Designing a nanobody against a bacterial metal-sensitive transcriptional regulator

How can a nanobody hold a helical surface that mixes greasy side chains with charged and polar ones? On this bacterial metal-sensitive transcriptional regulator, leucine, isoleucine and methionine lie among arginine, lysine and histidine. A binder must cover the nonpolar groups while leaving the polar ones access to water or hydrogen-bond partners. Every structure here is predicted, and every binding outcome is inferred from those structures without measurement.

Target sequence: MNRGATAARDGFGPGAHAAGVDPGIKAANLKHLKRIEGQVRGIAAMIEEDRYCADIIQQCAAVQESLRSVAKNLYRNHLQHCAVRSMHDPGPERDRMIEELLELSNRLTR

Starting nanobody: QVQLVETGGGLVQPGGSLRLSCTASGFTGNIILMTWYRQAPGKQRELVAVIVSVVDWTNYTDSVRGRFTISRDNTKNMVYLQMNSLKPEDTAVYYCNVNGSSSWGQGTQVTVSS

The predicted pose of the binder on its target:
Amino acid sequence: MNRGATAARDGFGPGAHAAGVDPGIKAANLKHLKRIEGQVRGIAAMIEEDRYCADIIQQCAAVQESLRSVAKNLYRNHLQHCAVRSMHDPGPERDRMIEELLELSNRLTR
Amino acid sequence: QVQLVETGGGLVQPGGSLRLSCTASGFTGNIILMTWYRQAPGKQRELVAVIVSVVDWTNYTDSVRGRFTISRDNTKNMVYLQMNSLKPEDTAVYYCNVNGSSSWGQGTQVTVSS
Repeated sequence: MNRGATAARDGFGPGAHAAGVDPGIKAANLKHLKRIEGQVRGIAAMIEEDRYCADIIQQCAAVQESLRSVAKNLYRNHLQHCAVRSMHDPGPERDRMIEELLELSNRLTR
Repeated sequence: QVQLVETGGGLVQPGGSLRLSCTASGFTGNIILMTWYRQAPGKQRELVAVIVSVVDWTNYTDSVRGRFTISRDNTKNMVYLQMNSLKPEDTAVYYCNVNGSSSWGQGTQVTVSS
């Protein structure tokens, strides 16, 4: 009896948790999010001060790019810890993982 | 209809180098996942290298790690495999694949022998 091929692959479905997490990626993302919190508070202050709307929109764009970086790091973690094993073994699990990667990639580039 | 064309194979001495190219055409949507596989006579097709374009992530089977490098040119829908320090065990027909497609090209033969 071999070990189940999916024993280390939690992370499907709502409320799931990651099967593996790179500590460096996690730490970098949390640091990014702390900075993003400050940026969002800064945007709120600019609105309260009736700052020029183009300046506020530029800051919104900066926050969006920062969030995209966080999302790309999560994608890298997913590849490192979930996707590699699925790619070696042909079958429905590999096909599902490939479709997931394609969908996530499209969301990252919108 | 998806078409994959592999080129760059040939006969090379052990320790030599080759660069394989793969052109994908007839594809709809973005090319995100690009892979190289190889198949030696009498064996099943095996994964060699993978690249995921959106984050520039690569991975390799253990037997080629450090010797082969996968890369891409997204503007031309091309993927490459630089093969260095070639060994007789690398002898195979090499195939590329995009996005896990069920379509395959004819492959390109790599032969490593004295």

Residues are numbered sequentially along each chain, without an antibody numbering scheme. Each variant makes one change to the parent sequence, meaning the best design so far.

1. Problem: What does M34S in CDR1 do? Solution: Predicted binding stays about the same. Neither methionine nor serine makes steady contact with the target, which probably explains the indifference. The parent sequence stands.

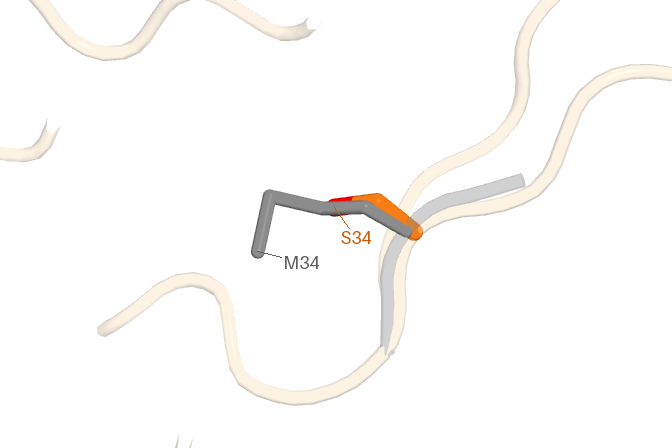
M34S has no target residue close enough to draw; close-ups show the old side chain in gray, the new in orange and target residues in blue. The close-ups each come from a single predicted structure, whose polar contacts are dashed; a bond that most other predictions lack is treated as absent in the text.

2. Problem: How does V52Y in CDR2 fare? Solution: This variant is expected to be a much weaker binder and is dropped. Valine packs against target Tyr75 and Leu79, whereas tyrosine yields no reliable bound arrangement. The ring may be too large for the space.

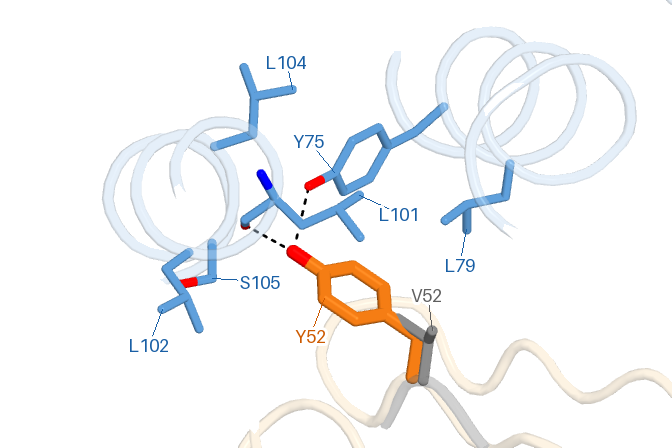
V52Y is shown with target Tyr75, Leu79, Leu101 and Leu102.

3. Problem: Does swapping isomers with L33I in CDR1 matter? Solution: A stronger binder is expected, and Ile33 enters the parent sequence. Leucine touches target Met87 and Ile98; isoleucine meets Ile98, Leu101 and Leu102, suggesting that its branching suits this nonpolar patch. Binder Tyr37 also gains a hydrogen bond to the target's Met87 backbone, the binder's Gly100 backbone bonds to target Arg94, and binder Trp104 reaches target Pro90.

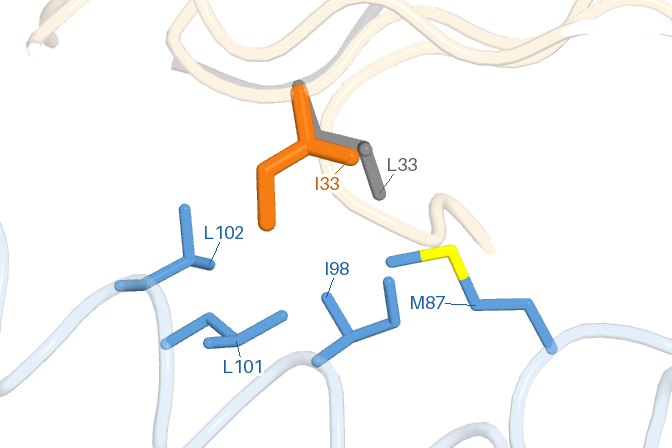
L33I is shown with target Met87, Ile98, Leu101 and Leu102.

4. Problem: What follows from adding a charge with N99D in CDR3? Solution: The variant is expected to be a stronger binder and becomes the parent sequence. Both side chains rest on target Leu102, so the local contact does not explain the gain. Elsewhere, binder Arg45 now packs on target Pro90, and binder Leu47 forms a backbone-to-backbone hydrogen bond with target His88.

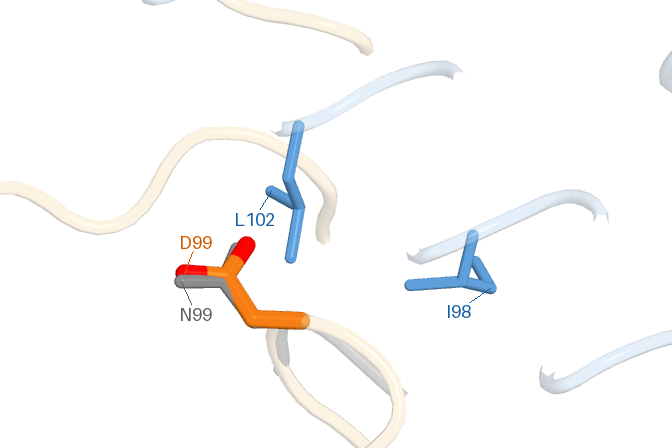
N99D appears beside target Ile98 and Leu102.

5. Problem: What happens when V54L lengthens a CDR2 side chain? Solution: A weaker binder is expected, so Val54 stays. Leucine keeps valine's contacts with target Tyr75 and Ser105 and adds Leu108. Touching more of the target need not mean fitting it better, though the contacts leave the penalty unexplained.

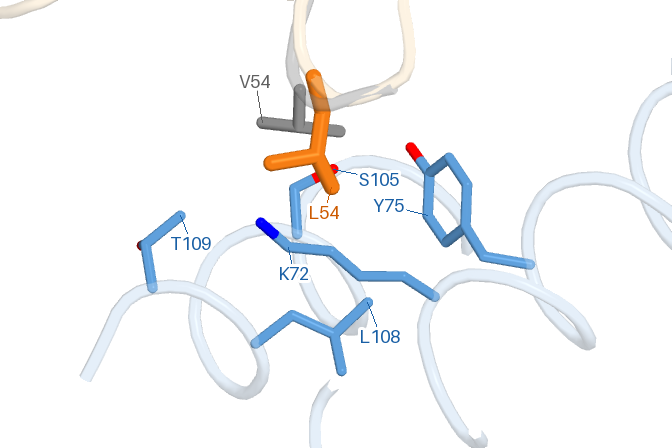
V54L is shown with target Tyr75, Ser105 and Leu108.

6. Problem: What comes of removing a CDR2 side chain with N59G? Solution: The result is expected to be a stronger binder, and Gly59 is carried forward. Asparagine packs on target Val84, which glycine only grazes. Binder Leu47 now contacts Val84, while binder Tyr37 and Glu46 gain hydrogen bonds to target Arg94 and His88, respectively. Binder Trp57 loses target Val84, and binder Trp104 loses target Pro90. Removing the amide may let the framework settle more favorably.

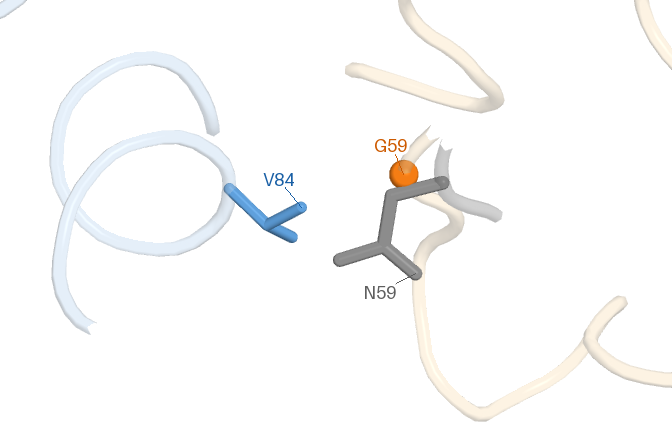
N59G appears beside target Val84.

7. Problem: How does G100S in CDR3 compare? Solution: Little difference in binding is expected, and glycine remains. Glycine skims target Arg94 and Ile98, while serine skims Ile98 and Leu102. Such glancing contacts probably contribute little either way.

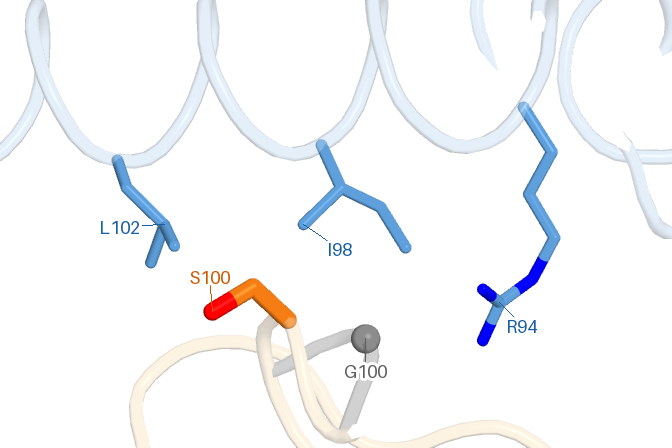
G100S is shown with target Arg94, Ile98 and Leu102.

8. Problem: What does an aromatic ring do in CDR2 with V50Y? Solution: A far weaker binder is expected, so Val50 is retained. Tyrosine keeps the contact with target Met87 and adds Val84, and binder Val54 reaches target Leu108. However, binder Glu46 loses its hydrogen bond to target His88, and binder Leu47 and Trp57 lose target Val84 and Ala83, respectively. The ring seems to displace its neighbors.

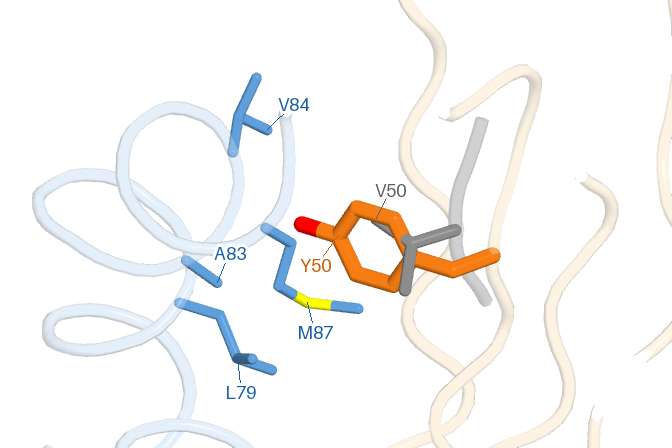
V50Y is shown with target Leu79, Ala83, Val84 and Met87.

9. Problem: What is the effect of I33F in CDR1? Solution: This variant is expected to be a much weaker binder, and Ile33 stays. Phenylalanine touches the same target Ile98, Leu101 and Leu102. Yet binder Tyr37 loses its packing on target Pro90 and its hydrogen bonds to Arg94 and the Met87 backbone. Extra bulk here may tilt the framework away.

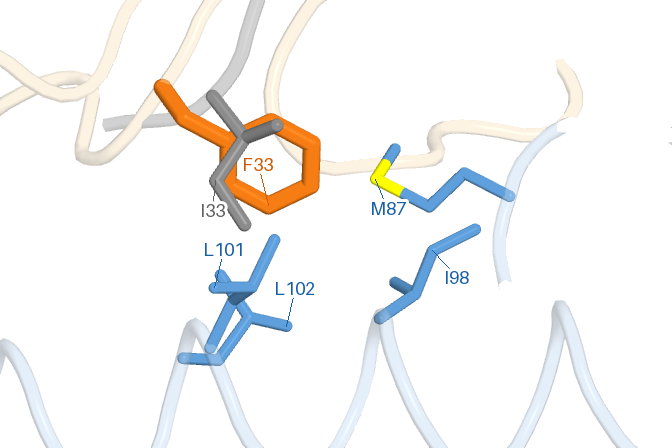
I33F appears among target Met87, Ile98, Leu101 and Leu102.

10. Problem: How does the aliphatic change V52L in CDR2 fare? Solution: It is expected to give a far weaker binder and is discarded. Leucine keeps target Leu79 but trades Tyr75 for Leu101. Binder Val54 also loses target Tyr75, although binder Ile32 gains target Ser105. Taken with the tyrosine variant, this suggests little room beyond valine.

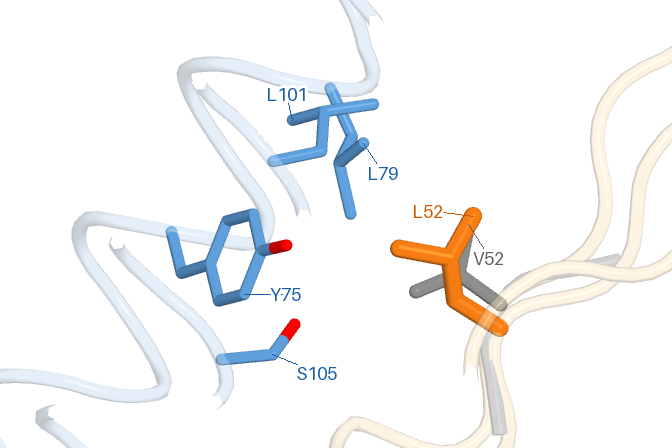
V52L is shown with target Tyr75, Leu79, Leu101 and Ser105.

11. Problem: What happens when D99Q puts a longer, neutral side chain in CDR3? Solution: Binding is expected to be roughly unchanged, so Asp99 remains. Glutamine still packs on target Leu102. Binder Tyr37 and Asn97 lose hydrogen bonds to target Arg94, while binder Trp104 regains target Pro90. A negative charge at this position appears dispensable.

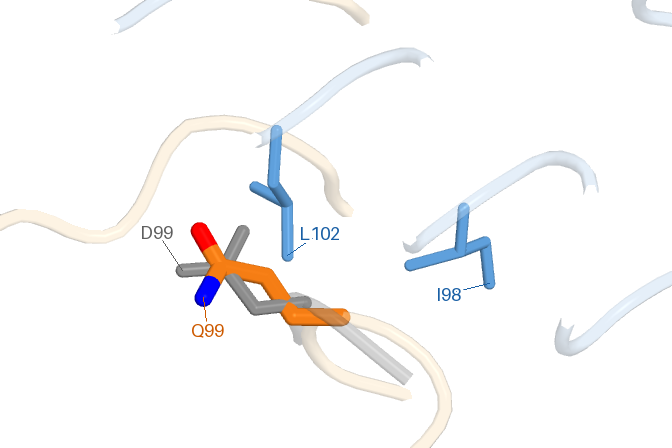
D99Q appears beside target Ile98 and Leu102.

12. Problem: And what of D99T at the same position? Solution: A much weaker binder is expected, and the change is dropped. Aspartate rests on target Leu102, but with threonine the complex cannot be modelled confidently. Unlike asparagine, aspartate and glutamine, threonine branches right next to the backbone, which might disturb CDR3.

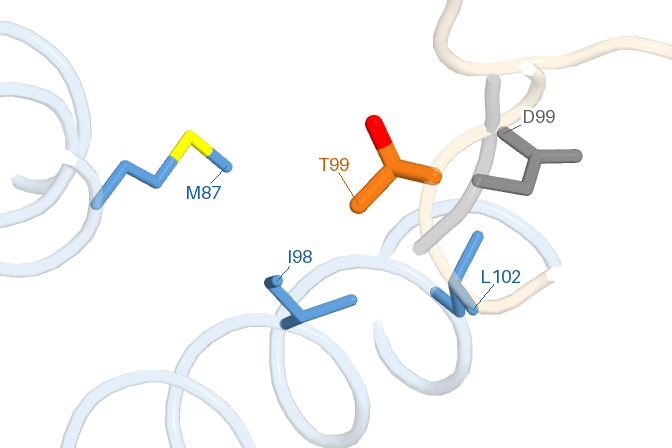
D99T is shown with target Met87, Ile98 and Leu102.

13. Problem: How does exchanging aromatic rings with W57F in CDR2 turn out? Solution: The variant is expected to be a weaker binder, so Trp57 stays. Both rings contact target Leu79 and Gln80, but phenylalanine trades Ala83 for Val84, and binder Trp104 picks up target Pro90. The broader tryptophan ring probably covers this stretch of helix better.

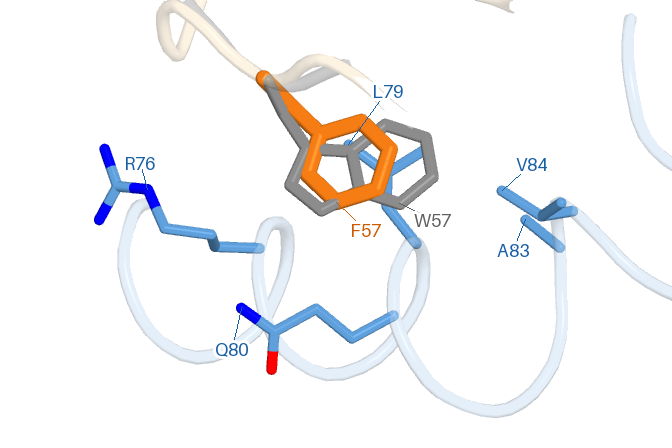
W57F is shown with target Leu79, Gln80, Ala83 and Val84.

14. Problem: What follows when V55T replaces a CDR2 methyl with a hydroxyl? Solution: A far weaker binder is expected, and valine is kept. Valine packs on target Lys72 and Tyr75; threonine retains only Tyr75. Binder Glu46 loses its hydrogen bond to target His88, though binder Trp104 gains target Pro90. Since the shapes are similar, polarity is the likely cause: lysine's hydrocarbon stem can suit a nonpolar neighbor.

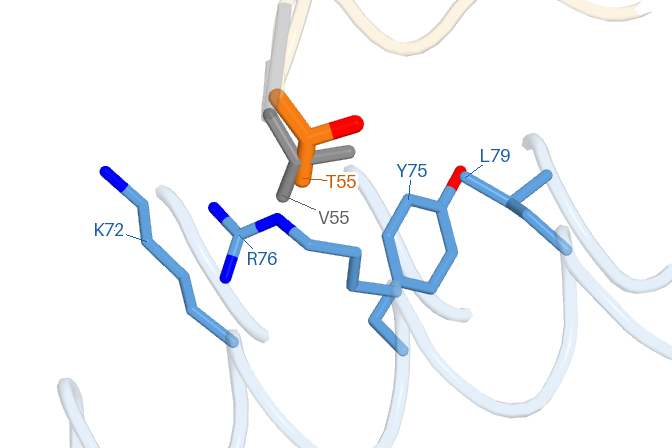
V55T appears with target Lys72, Tyr75, Arg76 and Leu79.

15. Problem: What does an amide do in CDR2 with V54N? Solution: This change is expected to make a weaker binder, so Val54 remains. Asparagine hydrogen-bonds to target Ser105 but gives up valine's packing on Tyr75. The new bond apparently does not repay the lost packing and the cost of taking an amide out of water.

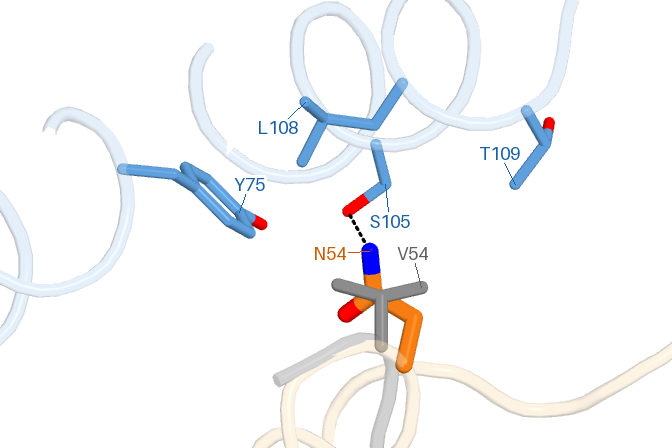
V54N is shown with target Tyr75, Ser105, Leu108 and Thr109.

16. Problem: How does S101V in CDR3 fare? Solution: No clear shift in binding is predicted, and serine stays. Neither side chain touches the target consistently, so the added nonpolar surface probably has nothing to cover.

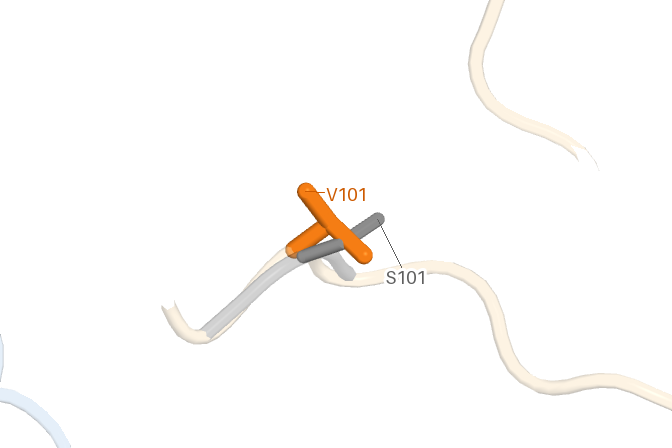
S101V is shown with no target residue near enough to draw.

The best design overall carries L33I, N99D and N59G. It is expected to be a much stronger binder than the starting nanobody, with moderate confidence in the predicted interface.

Final nanobody: QVQLVETGGGLVQPGGSLRLSCTASGFTGNIIIMTWYRQAPGKQRELVAVIVSVVDWTGYTDSVRGRFTISRDNTKNMVYLQMNSLKPEDTAVYYCNVDGSSSWGQGTQVTVSS

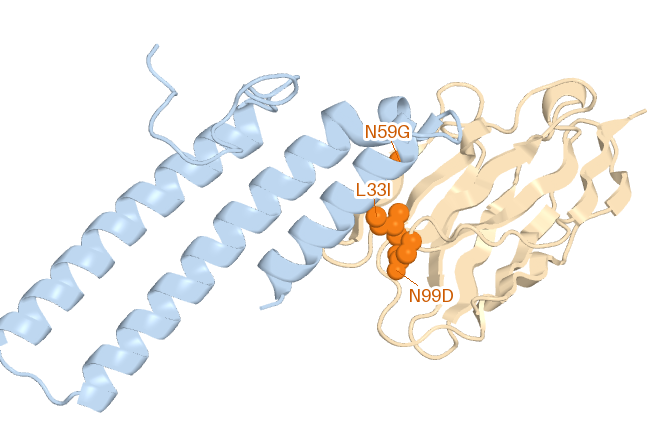
The whole final complex shows the target in pale blue, the binder in pale orange and the side chains that differ from the start as orange spheres.

What, then, does this target want? The predictions favor closely fitted nonpolar side chains along its helices: binder Ile33 against target Ile98, Leu101 and Leu102, and compact valines at binder positions 50, 52, 54 and 55 across target Met87, Leu79, Tyr75 and Lys72. They favor a broad tryptophan at binder position 57, glycine at 59, and aspartate or glutamine at 99.

In the models, polar contacts complete the interface, with binder Tyr37 and Asn97 bonding to target Arg94, and binder Glu46 and the Leu47 backbone bonding to target His88. These binder residues are never varied, so their individual worth is untested. The predictions disfavor aromatic rings at binder positions 33, 50 and 52, leucine at 52 or 54, phenylalanine at 57, asparagine at 54, and threonine at 55 or 99.